The target is the HTH-type transcriptional regulator SarZ from Treponema bryantii.

Target sequence: MIFKSSNLTNFGIIYREYVQFINELLKESQLTFADSIFLCNIAVNSGCSQEDISLNLHIDRAAVARSIRKMEECGFVLVSRDKNDSRKKILELSDNGKKLYGMVNSANEERLSALLKGCSQKNAEIFFSVLETCAKNSVDAVL

Starting nanobody, numbered sequentially along the chain: EVQLVESGGGVVQPGGSLRLSCVASRIGFRLKIVAWYRQTPGNQRDWLATIDNKGIELYADSVKGRFTVSRDNAKNTVYLQMNSLRPEDTALYYCRDIFRGYWGQGTLVTVSS

Computed backbone of the complex, before any changes:
Amino acid sequence: MIFKSSNLTNFGIIYREYVQFINELLKESQLTFADSIFLCNIAVNSGCSQEDISLNLHIDRAAVARSIRKMEECGFVLVSRDKNDSRKKILELSDNGKKLYGMVNSANEERLSALLKGCSQKNAEIFFSVLETCAKNSVDAVL
Amino acid sequence: EVQLVESGGGVVQPGGSLRLSCVASRIGFRLKIVAWYRQTPGNQRDWLATIDNKGIELYADSVKGRFTVSRDNAKNTVYLQMNSLRPEDTALYYCRDIFRGYWGQGTLVTVSS
């Protein structure tokens, strides 16, 4: 039966283990899983503003600001001010930030492969398709 | 349980070089994301460098420019090349597979006149 509570518990297990794994990967860079979300977003949207990240990820502005300041201090993010609006911070990854982003991507690929060990390619594709639908529904329901 | 095995430690004069190796104890275990650490008595292990399965490298500021991490996937081996060694580099050196969390037993490096 697809609506067993154990199926929902499995989401929690997967998420907690993934967060723990990313935290361990980033421990020596003094970053956390939460920081990696912003790091990855900046990597894909080089030159984005801090406000763009808050809006795109639906995350509190203060939390974004705190993470950006930490990543700048650690040498992973470069921050400049918009010429026309000095309140607007413009973000891009440093060379070390790009290396860290690449390492996070490599780790994510290996993690996903390990999670799907023993699954057929067809079932893995179905899983990702359903997961994407679930993620969209989850965001819409909050709205 | 898989254990990682470090080798290549020894005694070297200041300014010298050593190359450490990290392998897995079990045939068929593939090293994924490997980090090097060192430890002096009474202190926690200090991170030195990490290399992922695609060869991306990160370094601690304390060793940047002197140490190089590398890998040979055909031999399933990760290396730490240590150049311009100083007495403060004297420590027990460990490798760790961060992906699965396995540690090695360590190899001793002593830098002294």

Every structure and effect described here is a computational prediction, with nothing measured in a laboratory.

The first candidate carries p.Leu58Phe in CDR2 and is predicted to bind far more weakly than the starting nanobody. Binder Leu58 lies against Leu100 and Met103 on a target helix, and with phenylalanine in its place the complex cannot be modelled reliably. Both side chains are hydrophobic, so the likely difficulty is shape: a broad, rigid ring may not fit where a smaller branched chain does. The starting nanobody remains the working design.

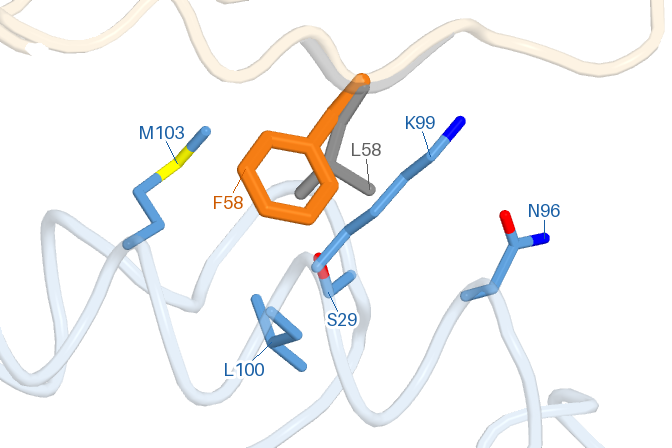
The p.Leu58Phe variant laid onto the earlier design's pose near target Asn96, Leu100 and Met103, with the old side chain in gray, the new one in orange and target residues in blue. The close-ups each come from a single predicted structure, whose polar contacts are dashed; the text goes by what most predictions agree on, which may be fewer bonds.

In CDR3, the swap p.Phe99Tyr is predicted to be neutral. The binder's phenylalanine touches target Phe21, Glu110 and Arg111, and tyrosine keeps the first two of these contacts. Its added hydroxyl finds no hydrogen-bond partner on the target. The ring appears to do much the same job in either form, and the swap is not adopted.

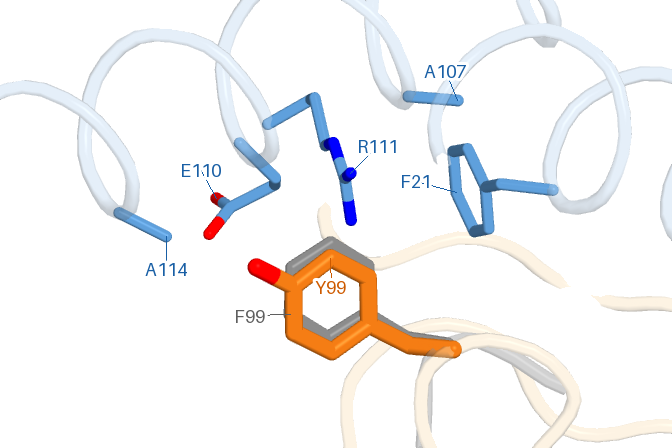
Close-up of p.Phe99Tyr with target Phe21, Glu110 and Arg111.

The next candidate, p.Ile56Leu in CDR2, scores far below the working design. Binder Ile56 rests on target Lys99, Gly102 and Met103, where glycine's lack of a side chain lets it approach the helix closely. The leucine variant has no dependable binding geometry. Since the two residues are isomers, the result suggests that it matters where the side chain branches, which in isoleucine is right beside the backbone. Ile56 stays.

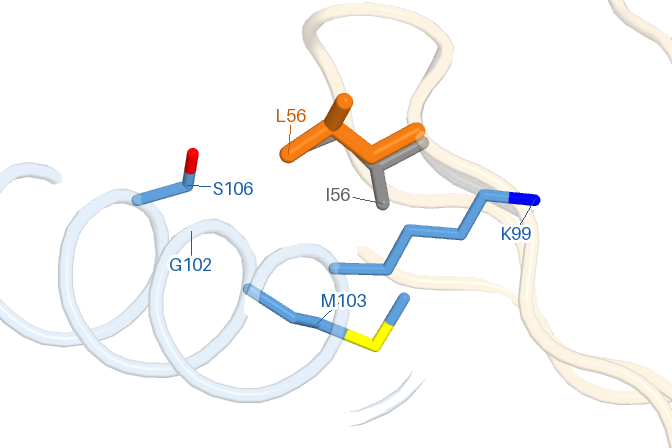
Close-up of p.Ile56Leu with target Lys99, Gly102 and Met103.

At the same position, p.Ile56Met is predicted to destabilize the complex severely. Methionine is hydrophobic and flexible enough to adapt to many surfaces, yet no credible arrangement emerges to replace the isoleucine's packing around target Gly102. A longer, unbranched chain may cover this patch less snugly than a compact one. The working design is unchanged.

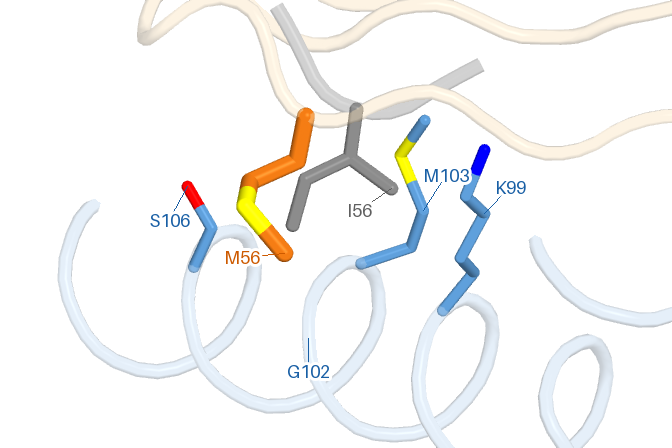
Methionine from p.Ile56Met shown beside target Lys99, Gly102 and Met103.

Shortening the side chain with p.Ile56Ala is predicted to be strongly deleterious, and the placement of the nanobody is again uncertain. A lone methyl group probably cannot span the surface from target Lys99 to Met103. Alanine is unlikely to cause crowding, so isoleucine seems to supply useful packing of its own, and it is retained.

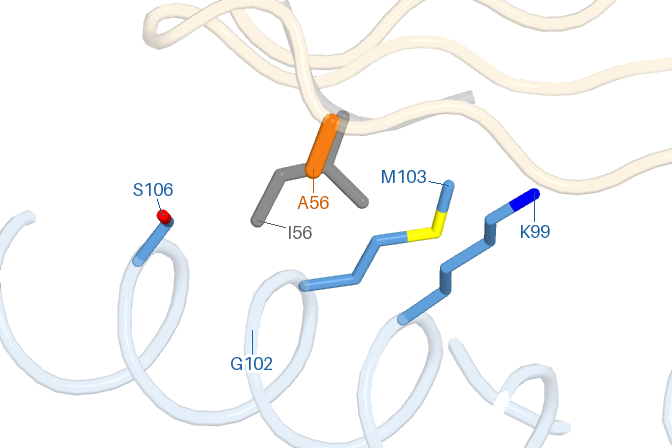
The p.Ile56Ala swap with target Lys99, Gly102, Met103 and Ser106.

One residue further along CDR2, p.Glu57Asp is predicted to bind more tightly. Binder Glu57 only grazes target Lys99, whereas Asp57 forms a salt bridge with that lysine and a hydrogen bond to it through the binder's backbone. The charge is the same, so the gain plausibly comes from a shorter side chain holding the carboxylate in a more suitable place. Elsewhere, binder Leu58 picks up a contact with target Asn96, and binder Ile98 loses its contact with target Leu25. This candidate becomes the working design.

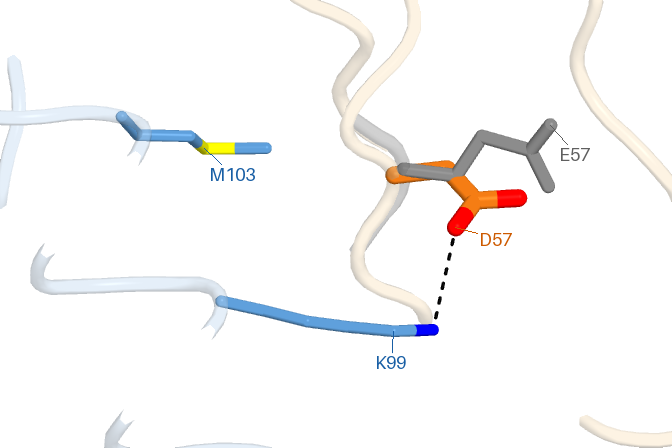
Close-up of p.Glu57Asp with target Lys99 and Met103.

On that background, p.Ile33Met in CDR1 is predicted to stabilize the complex. Binder Ile33 contacts target Leu25 and Ala107; methionine keeps Leu25 and exchanges Ala107 for Met103. Its longer reach may help it link these hydrophobic residues, which lie on separate helical stretches of the target. The neighbouring loops adjust as well: binder Phe99 gains target Ala107 and leaves Arg111, while binder Asn53 loses its hydrogen bond and packing with target Glu110. The net effect is favorable despite those losses, and Met33 is carried forward alongside Asp57.

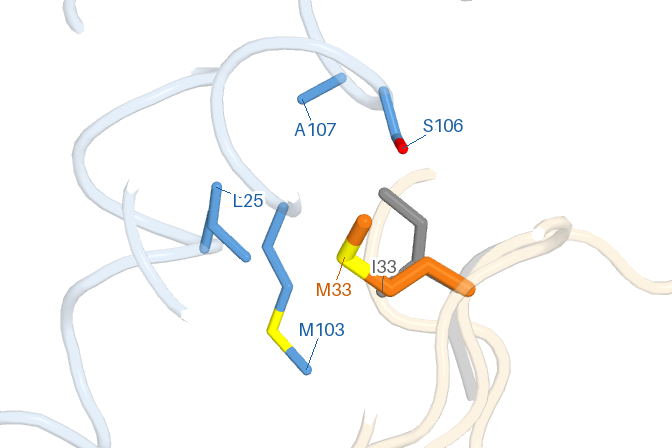
Close-up of p.Ile33Met with target Leu25, Met103 and Ala107.

The CDR2 candidate p.Asp52His scores far below this working design. Binder Asp52 sits against target Met103 and Ser106 and makes a hydrogen bond to the serine, while the histidine variant yields no trustworthy model of the complex. Histidine can also form hydrogen bonds, but its ring is bulkier, usually uncharged and presents its polar atoms differently. A small acceptor probably suits this close approach to the helix better, and Asp52 is kept.

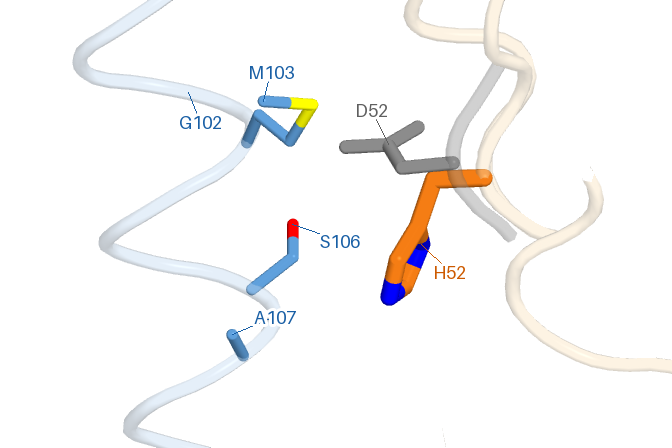
Close-up of p.Asp52His with target Met103 and Ser106.

The reversion p.Asp57Glu is predicted to weaken binding. The salt bridge from binder Asp57 to target Lys99 disappears, and the glutamate merely brushes Lys99 and Met103. The preference for aspartate thus holds with either isoleucine or methionine at binder position 33, which supports the inference that the reach of the acidic group matters here. Asp57 remains in the working design.

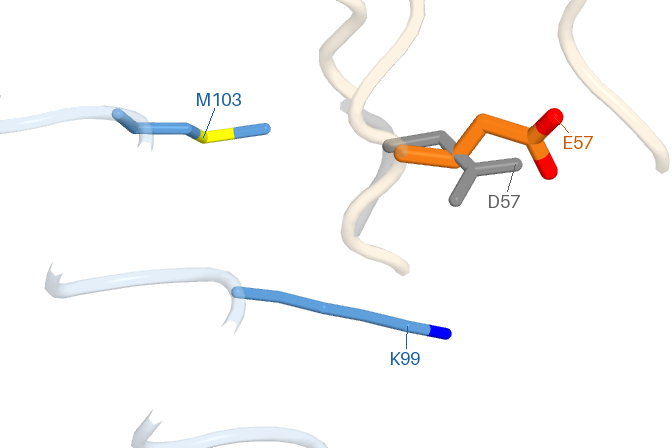
The p.Asp57Glu swap beside target Lys99 and Met103.

With p.Ile51Trp, also in CDR2, the nanobody is predicted to bind much more weakly. Binder Ile51 makes no consistent contact with the target, and the tryptophan variant cannot be placed with confidence, so the contacts do not explain the result. This position commonly faces into the nanobody fold, where a large indole could displace the neighbouring residues that do meet the target. The swap is discarded.

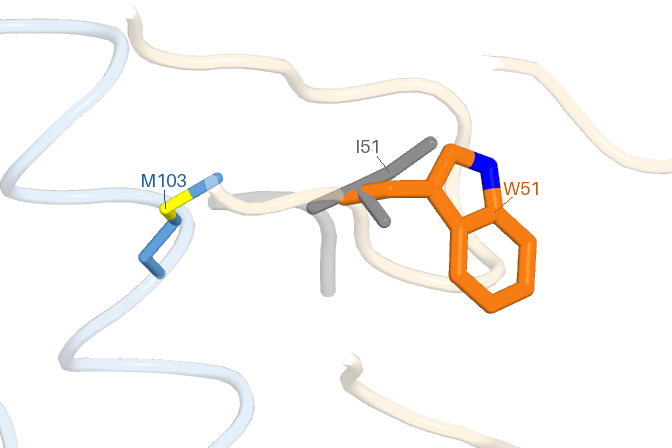
Close-up of p.Ile51Trp with target Met103.

In CDR3, p.Ile98Val scores about level with the working design. Binder Ile98 at this stage lies against target Glu24, and valine, one carbon smaller, makes only glancing contact with Glu24 and Leu25. That the contact can thin without a clear penalty suggests it contributes little. With no advantage predicted for valine, isoleucine stays.

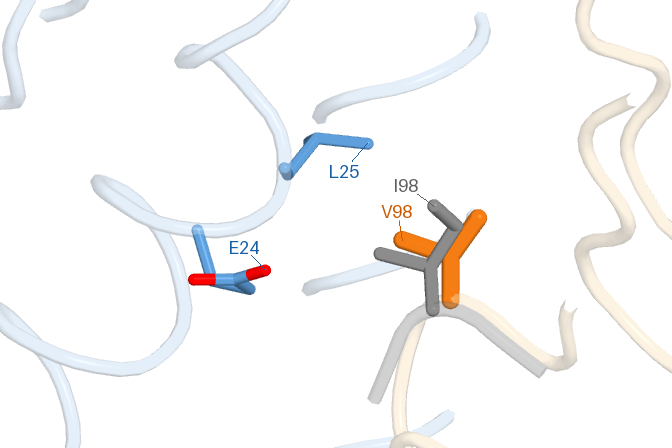
Close-up of p.Ile98Val with target Glu24 and Leu25.

The polar swap p.Ile56Gln is predicted to be deleterious. Binder Gln56 touches target Gly102 and forms a hydrogen bond to its backbone, but it gives up the packing that isoleucine makes with Lys99 and Met103. The new bond apparently does not repay that loss. The drop is milder than those for leucine, methionine and alanine, although those were tested on an earlier background. Taken together, the variants point to a need for isoleucine's particular shape, beyond hydrophobicity alone, and the working design keeps it.

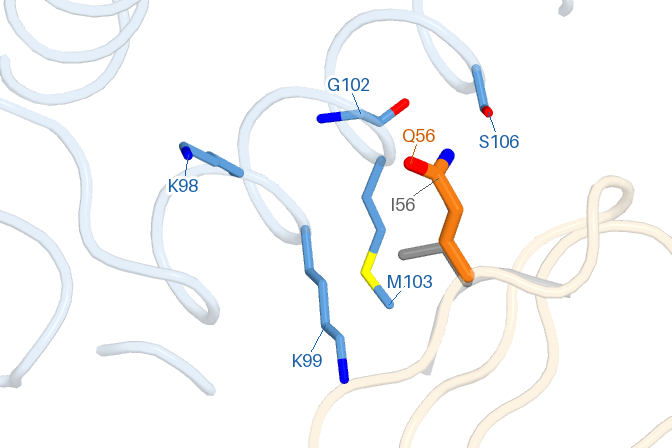
Glutamine from p.Ile56Gln shown with target Lys99, Gly102 and Met103.

A candidate combining p.Lys32Leu in CDR1 with p.Phe99Leu in CDR3 is predicted to bind more tightly than the working design. Binder Leu32 still lies against target Glu110 but cannot form the lysine's salt bridge. Binder Leu99 keeps the phenylalanine's contacts with target Phe21 and Ala107, and binder Asn53 recovers its hydrogen bond to Glu110. The two leucines may let the loops settle more comfortably against the helix, but neither is tested alone, so the gain cannot be assigned to one of them. In this combination, both the salt bridge at position 32 and the aromatic ring at position 99 are dispensable. Both swaps enter the working design.

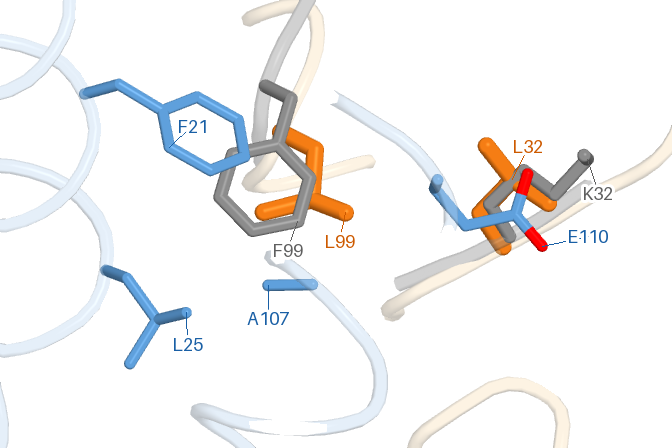
Close-up of p.Lys32Leu and p.Phe99Leu with target Phe21, Ala107 and Glu110.

The CDR3 swap p.Arg96Tyr is predicted to destabilize the complex greatly. Binder Arg96 forms a salt bridge with target Glu24, which an uncharged tyrosine cannot reproduce. The modelled nanobody adopts a different pose, in which Tyr96 only skims target Gln30. This suggests that the charge pair helps to set the orientation of the binder, though the ring's bulk could also play a part. Arg96 is retained.

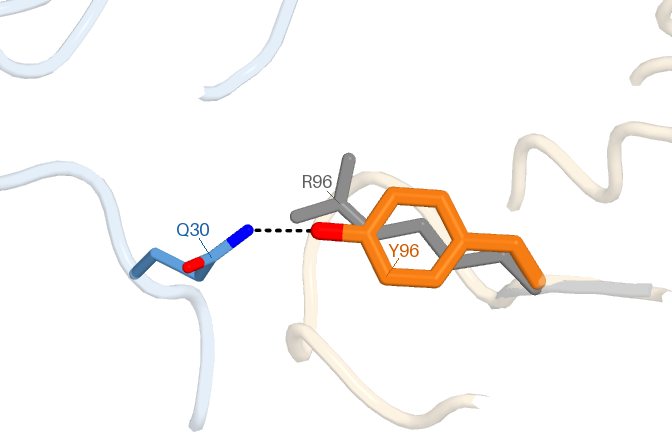
Close-up of p.Arg96Tyr with target Gln30, showing the old binder laid onto the new pose.

Back in CDR2, p.Lys54Ser scores below the working design. Binder Lys54 reaches target Glu109 to form a salt bridge, whereas the short, neutral serine makes just a faint contact with target Ser106. Binder Leu58 gains a contact with target Lys99, evidently without making up the difference. A long, positively charged side chain seems suited to this acidic part of the helix, and Lys54 stays.

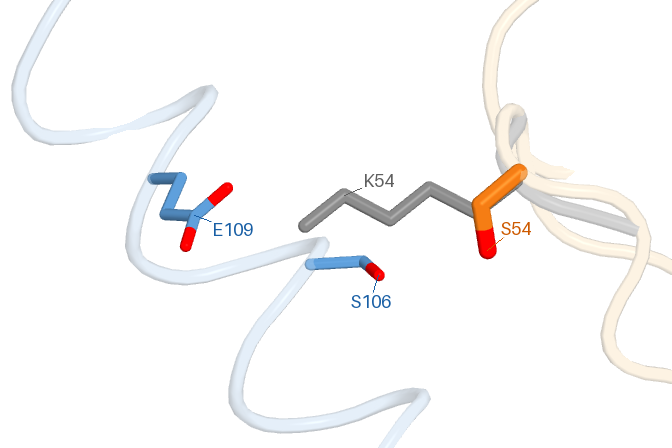
Close-up of p.Lys54Ser with target Ser106 and Glu109.

Pairing p.Asp52His with p.Ile56His in CDR2 gives a candidate that is predicted to bind far more weakly. The swaps replace both the binder's hydrogen-bond partner for target Ser106 and the side chain covering target Lys99, Gly102 and Met103, and no reliable complex is obtained. Since p.Asp52His alone already carries a large predicted penalty, the separate effect of His56 cannot be judged. Neither swap is kept.

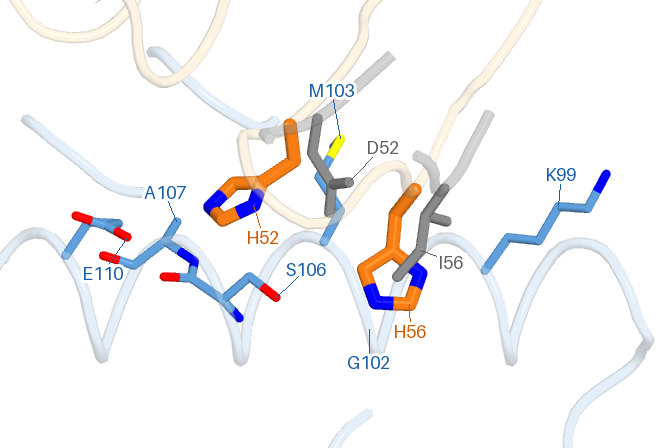
Close-up of p.Asp52His and p.Ile56His with target Lys99, Gly102, Met103 and Ser106.

The best design overall carries p.Lys32Leu, p.Ile33Met, p.Glu57Asp and p.Phe99Leu. It scores far above the starting nanobody, and its interface is predicted with confidence.

Final sequence: EVQLVESGGGVVQPGGSLRLSCVASRIGFRLLMVAWYRQTPGNQRDWLATIDNKGIDLYADSVKGRFTVSRDNAKNTVYLQMNSLRPEDTALYYCRDILRGYWGQGTLVTVSS

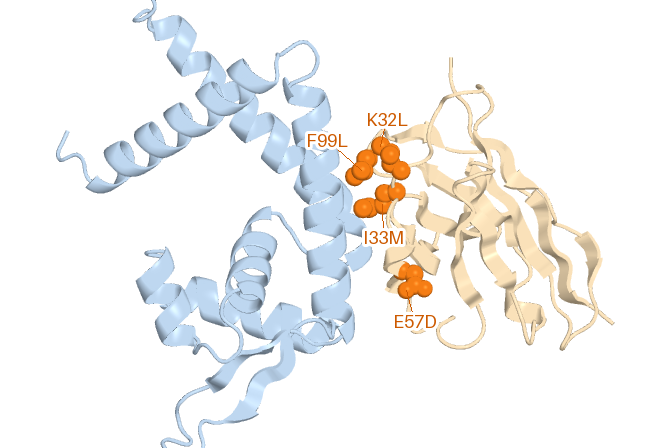
The whole final complex, with the target in pale blue, the binder in pale orange and the side chains that differ from the start as orange spheres.

The predictions favor a binder that fits closely around target Met103, using isoleucine at position 56 over Gly102, leucine at 58 and methionine at 33, which also reaches target Leu25. Around this hydrophobic centre they favor polar partners of suitable length and charge: binder Asp52 for target Ser106, Asp57 for Lys99, Lys54 for Glu109 and Arg96 for Glu24. Leucines at binder positions 32 and 99, facing target Glu110 and the Phe21 and Ala107 patch respectively, are favored as a pair. Binder Tyr37 and Trp47 meet target Glu28, Thr50 meets Met103 and Asn53 bonds to Glu110, although no swap tests their importance. There is some latitude in CDR3, where valine at 98 and tyrosine in place of phenylalanine at 99 are predicted to be neutral. The predictions argue against bulky rings at binder positions 51, 52 and 58, against every tested replacement of Ile56, against lengthening Asp57 to glutamate, and against giving up the positive side chains at 54 and 96.